Interviewer: The target is an N-acetyltransferase from Paenibacillaceae: MNGNGNEDEVRSGSGSADDIVAEKQGNGYVLKGPEGQAGEITYRPADAATWILDHTYVDPRYRGGNLAKRLLNLVVGEARAKGIKIIPACSYALAQFRRNAEYADVWKQ

The starting design is an 88-residue minibinder: QLITVDEFFKILDKFEEKYGLKSKSISRSEAERIIERANKELKSSNIDYDEPNSEEIIEDIIIVLFMLAGFSFNEAEKLLEIAKEILQ

How does it sit?

Designer: Every structure and outcome here is computed rather than measured. Binder helix 3 lays I63, V64 and M67 against target L94, while its E56 and D60 pair with target R99 and R98. Binder E41 and Y49 hydrogen-bond to target S91.

Interviewer: True or false: E41->T, in helix 2, changes binding very little.

Designer: False; predicted binding deteriorates. Glutamate hydrogen-bonds to the side chain and backbone of target S91. Threonine makes no steady contact, probably for lack of reach.

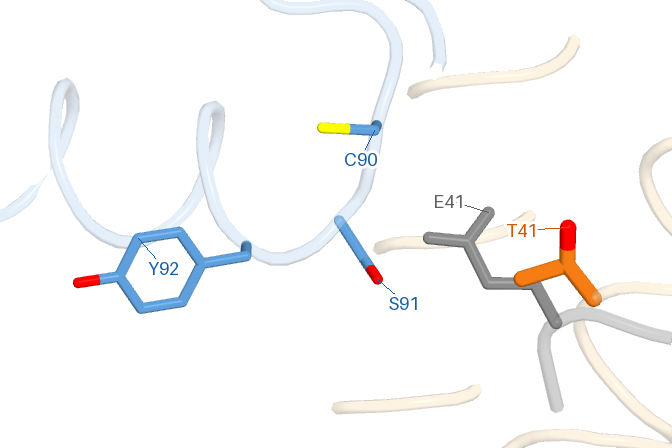
E41->T near target C90, S91 and Y92, with the old side chain gray, the new one orange and target residues blue. The close-ups each come from a single predicted structure, whose polar contacts are dashed; the text goes by what most predictions agree on, which may be fewer bonds.

Interviewer: Is binding better after E41->W, or not?

Designer: It's predicted to be far worse. Tryptophan rests against target C90 but gives up the S91 hydrogen bonds, which bulk apparently cannot replace.

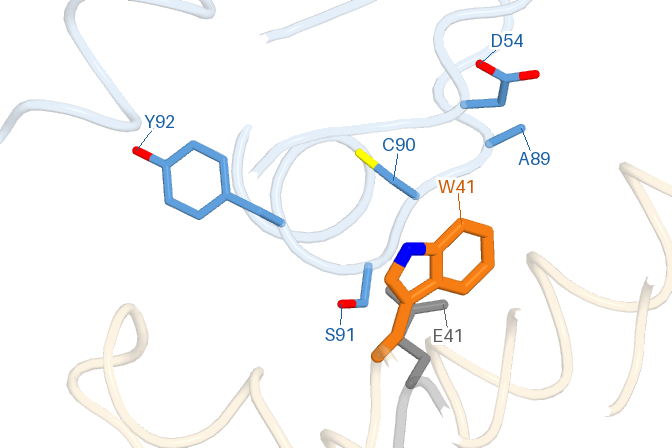
E41->W beside target C90 and S91.

Interviewer: Does V64->Y, in helix 3, make this a weaker binder?

Designer: Yes, far weaker in the prediction. Valine nestles against target A89, C90 and L94. With tyrosine, no reliable pose emerges, so crowding by the ring is only a guess.

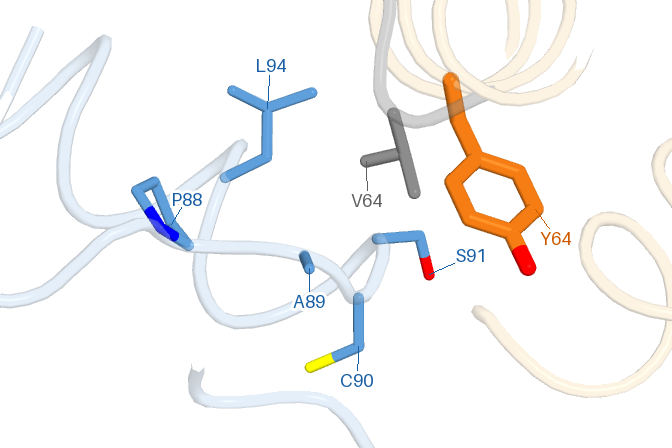
V64->Y beside target A89, C90 and L94.

Interviewer: Does D48->Y, in helix 2, leave affinity intact?

Designer: Predicted affinity actually increases. Aspartate only grazes target R63 and Y92, whereas tyrosine lies against target Y57, V58 and A68 and hydrogen-bonds to the V58 backbone. Binder I47 also settles onto target V58 and P60. Reaching this largely nonpolar patch seems to outweigh some packing lost elsewhere. This becomes the incumbent, the design that further mutations build on.

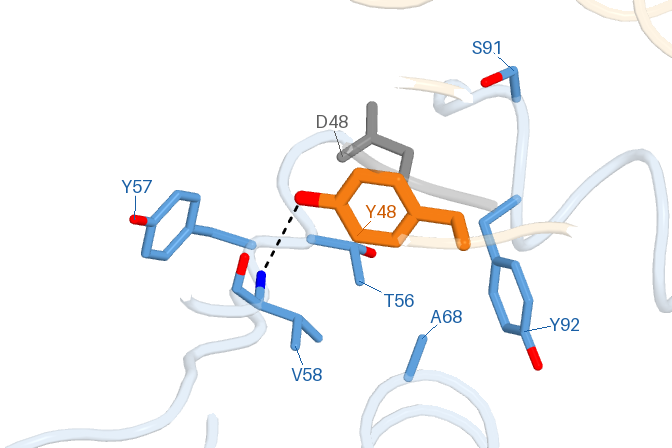
D48->Y beside target Y57, V58 and A68.

Interviewer: Does I47->E improve binding, or is it a liability?

Designer: It's a predicted liability. Packing against target V58 and P60 disappears, and binder Y48 and Y49 lose hydrogen bonds to the target backbone. A charge probably suits that nonpolar surface poorly.

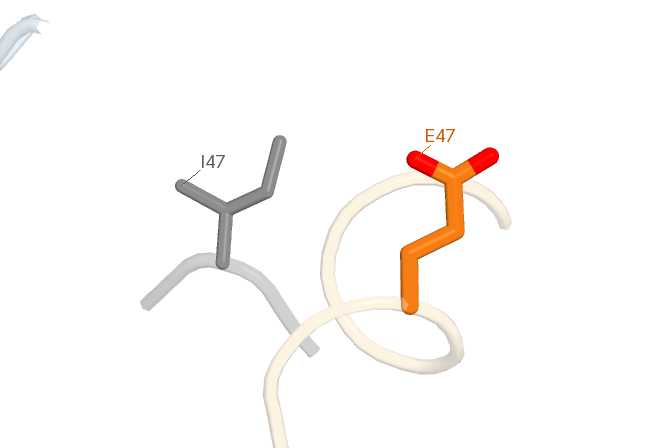
I47->E, with the old binder laid onto the new pose.

Interviewer: True or false: against the incumbent, D60->F in helix 3 makes little difference.

Designer: False; modelled binding deteriorates sharply. Phenylalanine keeps contact with target L94 and A95 and leans on R98, but cannot form aspartate's salt bridge with that arginine. The charge pairing appears to matter.

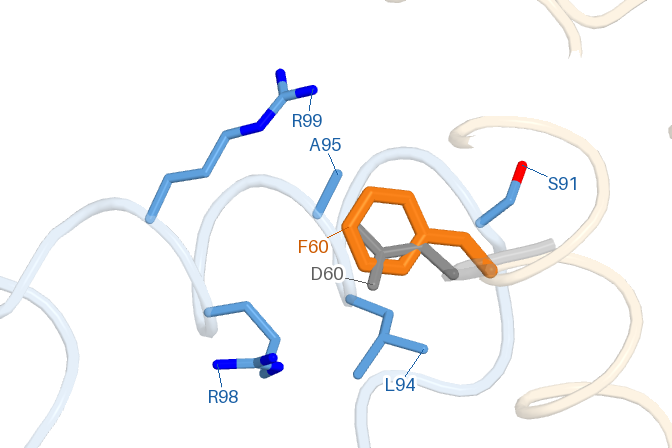
D60->F beside target L94, A95 and R98.

Interviewer: Is binding better after N46->S, in helix 2?

Designer: Not better; it's predicted to be about the same. In this background both side chains merely brush target R63, so little seems at stake. The incumbent keeps asparagine.

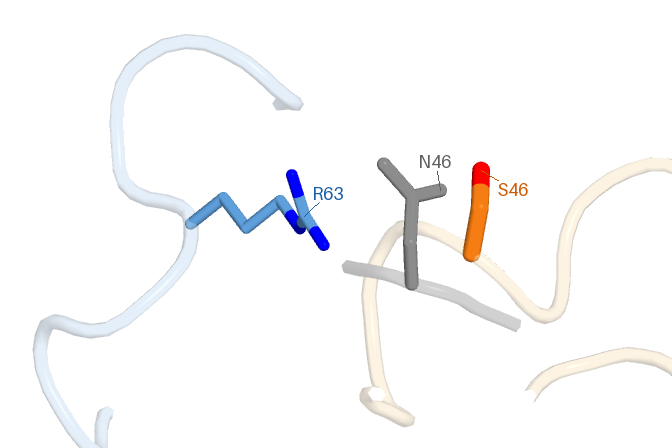
N46->S near target R63.

Interviewer: Does Y49->E, in the loop after helix 2, weaken binding?

Designer: Yes, the prediction is weaker. Tyrosine hydrogen-bonds to target S91 and the Y92 backbone while lying against Y92. Glutamate touches target G64 instead, and neighbouring binder I47 and Y48 lose contacts with target V58.

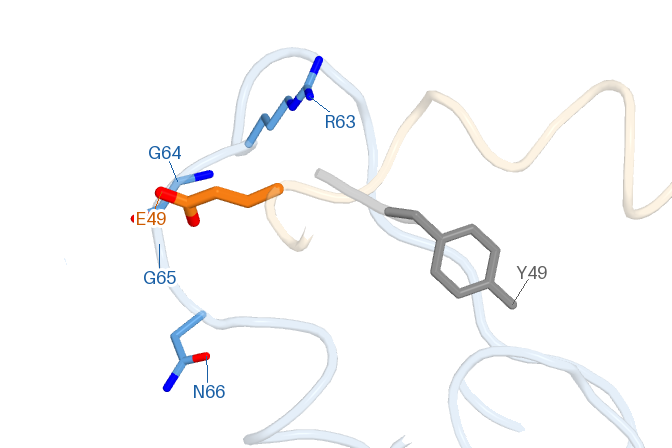
Y49->E near target R63 and G64, with the old binder laid onto the new pose.

Interviewer: Does E41->T leave affinity intact with binder Y48 present?

Designer: Yes, predicted affinity is essentially intact, although the hydrogen bonds from this position to target S91 vanish again. The same mutation hurts the starting design, so perhaps the added tyrosine makes those bonds more dispensable. Glutamate stays.

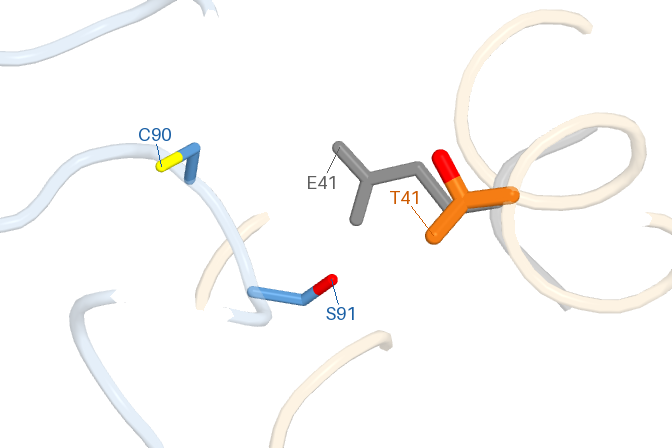
E41->T beside target C90 and S91.

Interviewer: Is L68->Y, in helix 3, an improvement or a liability?

Designer: Neither; it's computed to be about neutral. Like leucine, tyrosine only skims target A89. Elsewhere, binder Y49 gains packing with target A95 but loses its bonds to S91. The incumbent stands.

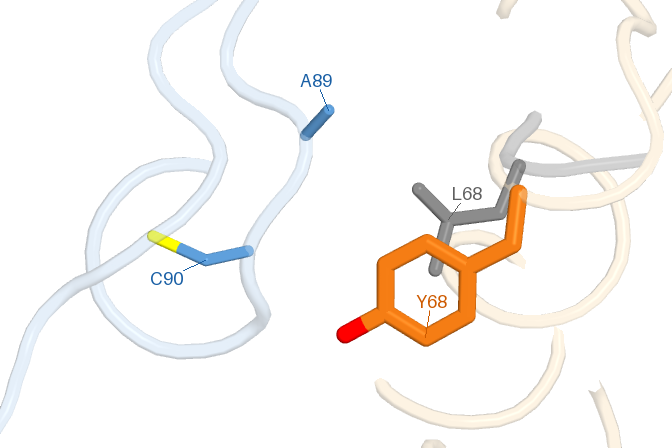
L68->Y near target A89 and C90.

Interviewer: True or false: L68->R changes binding very little.

Designer: False; predicted binding improves. Arginine hydrogen-bonds to the backbone of target A89, while binder R37 loses its own bond there. A long, flexible donor plausibly reaches a carbonyl that leucine cannot bond to and tyrosine misses. R68 joins Y48 in the incumbent.

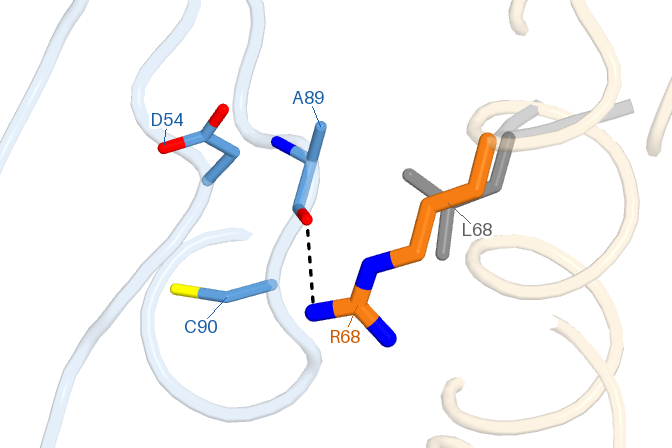
L68->R near target D54, A89 and C90.

Interviewer: Is binding better after V64->Q, or not?

Designer: It's far worse, as modelled. Glutamine adds a hydrogen bond to the backbone of target P88, but both it and binder D60 lose touch with target L94. Together with the tyrosine trial here, that suggests a site for something compact and nonpolar.

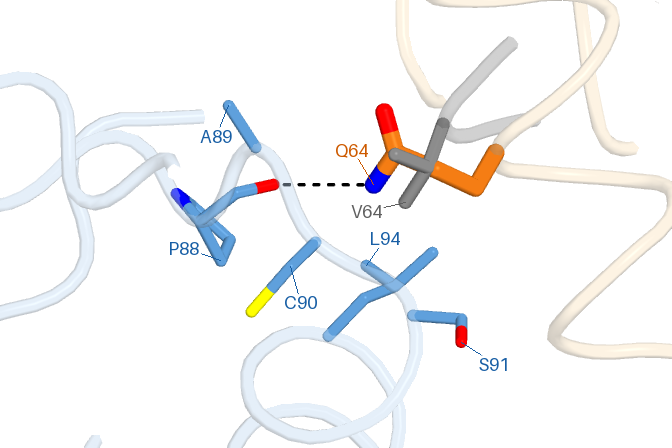
V64->Q beside target P88, C90 and L94.

Interviewer: Does I47->E make the current incumbent a weaker binder?

Designer: Yes, far weaker by prediction. This time glutamate touches target P60 and R63, but forms no salt bridge and loses V58. Both glutamate trials point to a need for nonpolar packing.

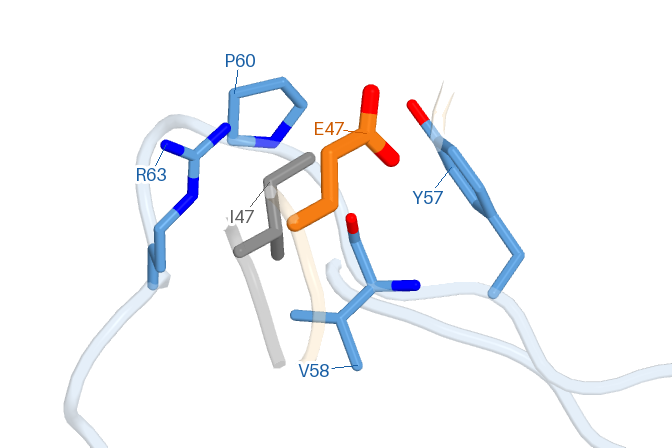
I47->E beside target V58, P60 and R63.

Interviewer: Does the reversal Y48->D leave affinity intact?

Designer: No, predicted affinity drops steeply. Aspartate scarcely reaches target V58, A68 and Y92, and the hydrogen bond to the V58 backbone goes. Binder R68 evidently cannot make up for the missing tyrosine.

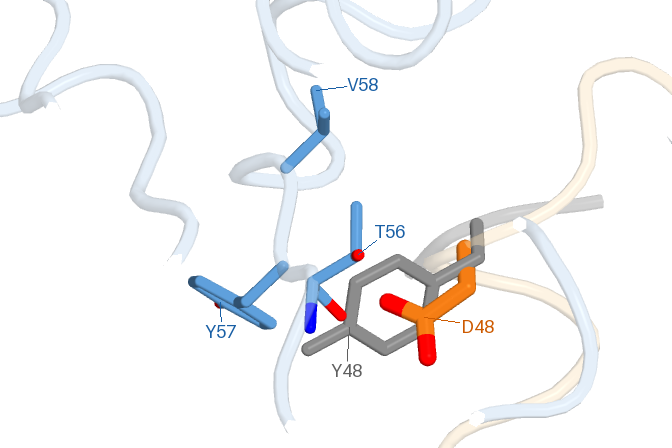
Y48->D near target T56, Y57 and V58, with the old binder laid onto the new pose.

Interviewer: Does I57->W, in helix 3, improve binding, or is it a liability?

Designer: It's expected to be a liability. Isoleucine grazes target A95, and tryptophan just grazes target S91. Binder V64 loses its contact with that serine, but the contacts offer no clear explanation.

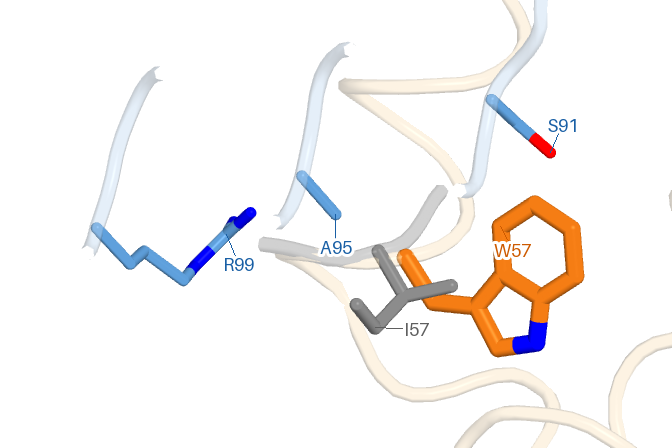
I57->W near target S91, A95 and R99.

Interviewer: True or false: I47->A changes binding very little.

Designer: False; computed binding deteriorates. Packing against target V58 and P60 falls away, even as binder Y48 gains contacts with target T56 and Y57. Alanine is uncharged, so side-chain size probably matters here too.

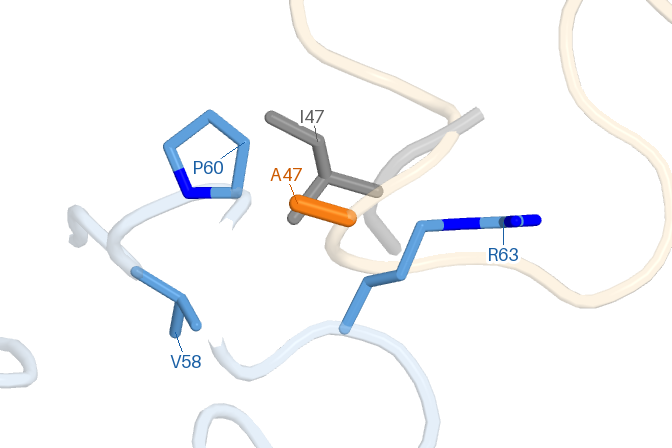
I47->A near target V58, P60 and R63.

Interviewer: Is binding better after Y49->K?

Designer: No, it's predicted to be far worse. Lysine finds no stable partner, giving up tyrosine's contacts with target S91, Y92 and A95, and binder Y48 loses its hydrogen bond to target V58. Either charge fares badly, suggesting that the ring and its hydrogen bonding are what count.

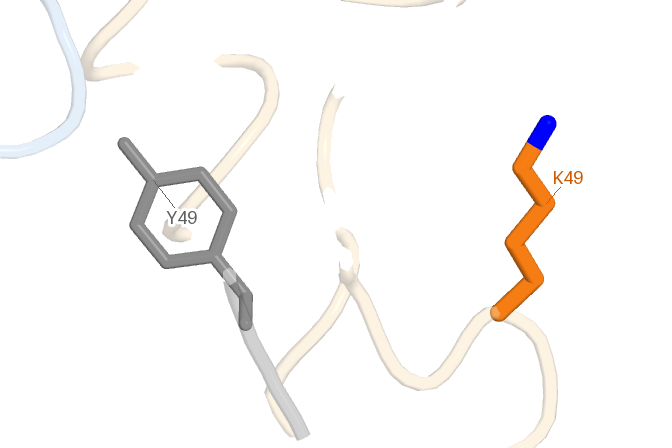
Y49->K, with the old binder laid onto the new pose.

Interviewer: Which design comes out best overall?

Designer: The one carrying D48->Y and L68->R, which has a confident modelled interface and is predicted to bind far better than the start: QLITVDEFFKILDKFEEKYGLKSKSISRSEAERIIERANKELKSSNIYYDEPNSEEIIEDIIIVLFMRAGFSFNEAEKLLEIAKEILQ

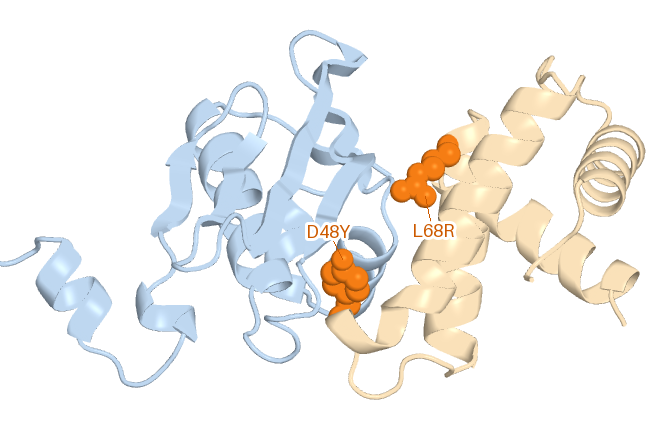
The final complex, target pale blue and binder pale orange, with binder Y48 and R68 as orange spheres.

Interviewer: What does this target want from a binder?

Designer: The predictions favor a sizeable nonpolar side chain at binder position 47, against target V58 and P60, followed by tyrosines at 48 and 49 that combine packing with hydrogen bonds to the target backbone. On helix 3, they favor acidic D60 facing target R98 and R99, compact V64 against target L94, and R68 donating a hydrogen bond to the backbone of target A89.

Binder position 46 tolerates serine, and 41 tolerates threonine once Y48 is present. The predictions argue against glutamate or alanine at 47, aspartate at 48, either charge at 49, tryptophan at 41 or 57, an aromatic replacing the acid at 60, and larger, more polar residues at 64.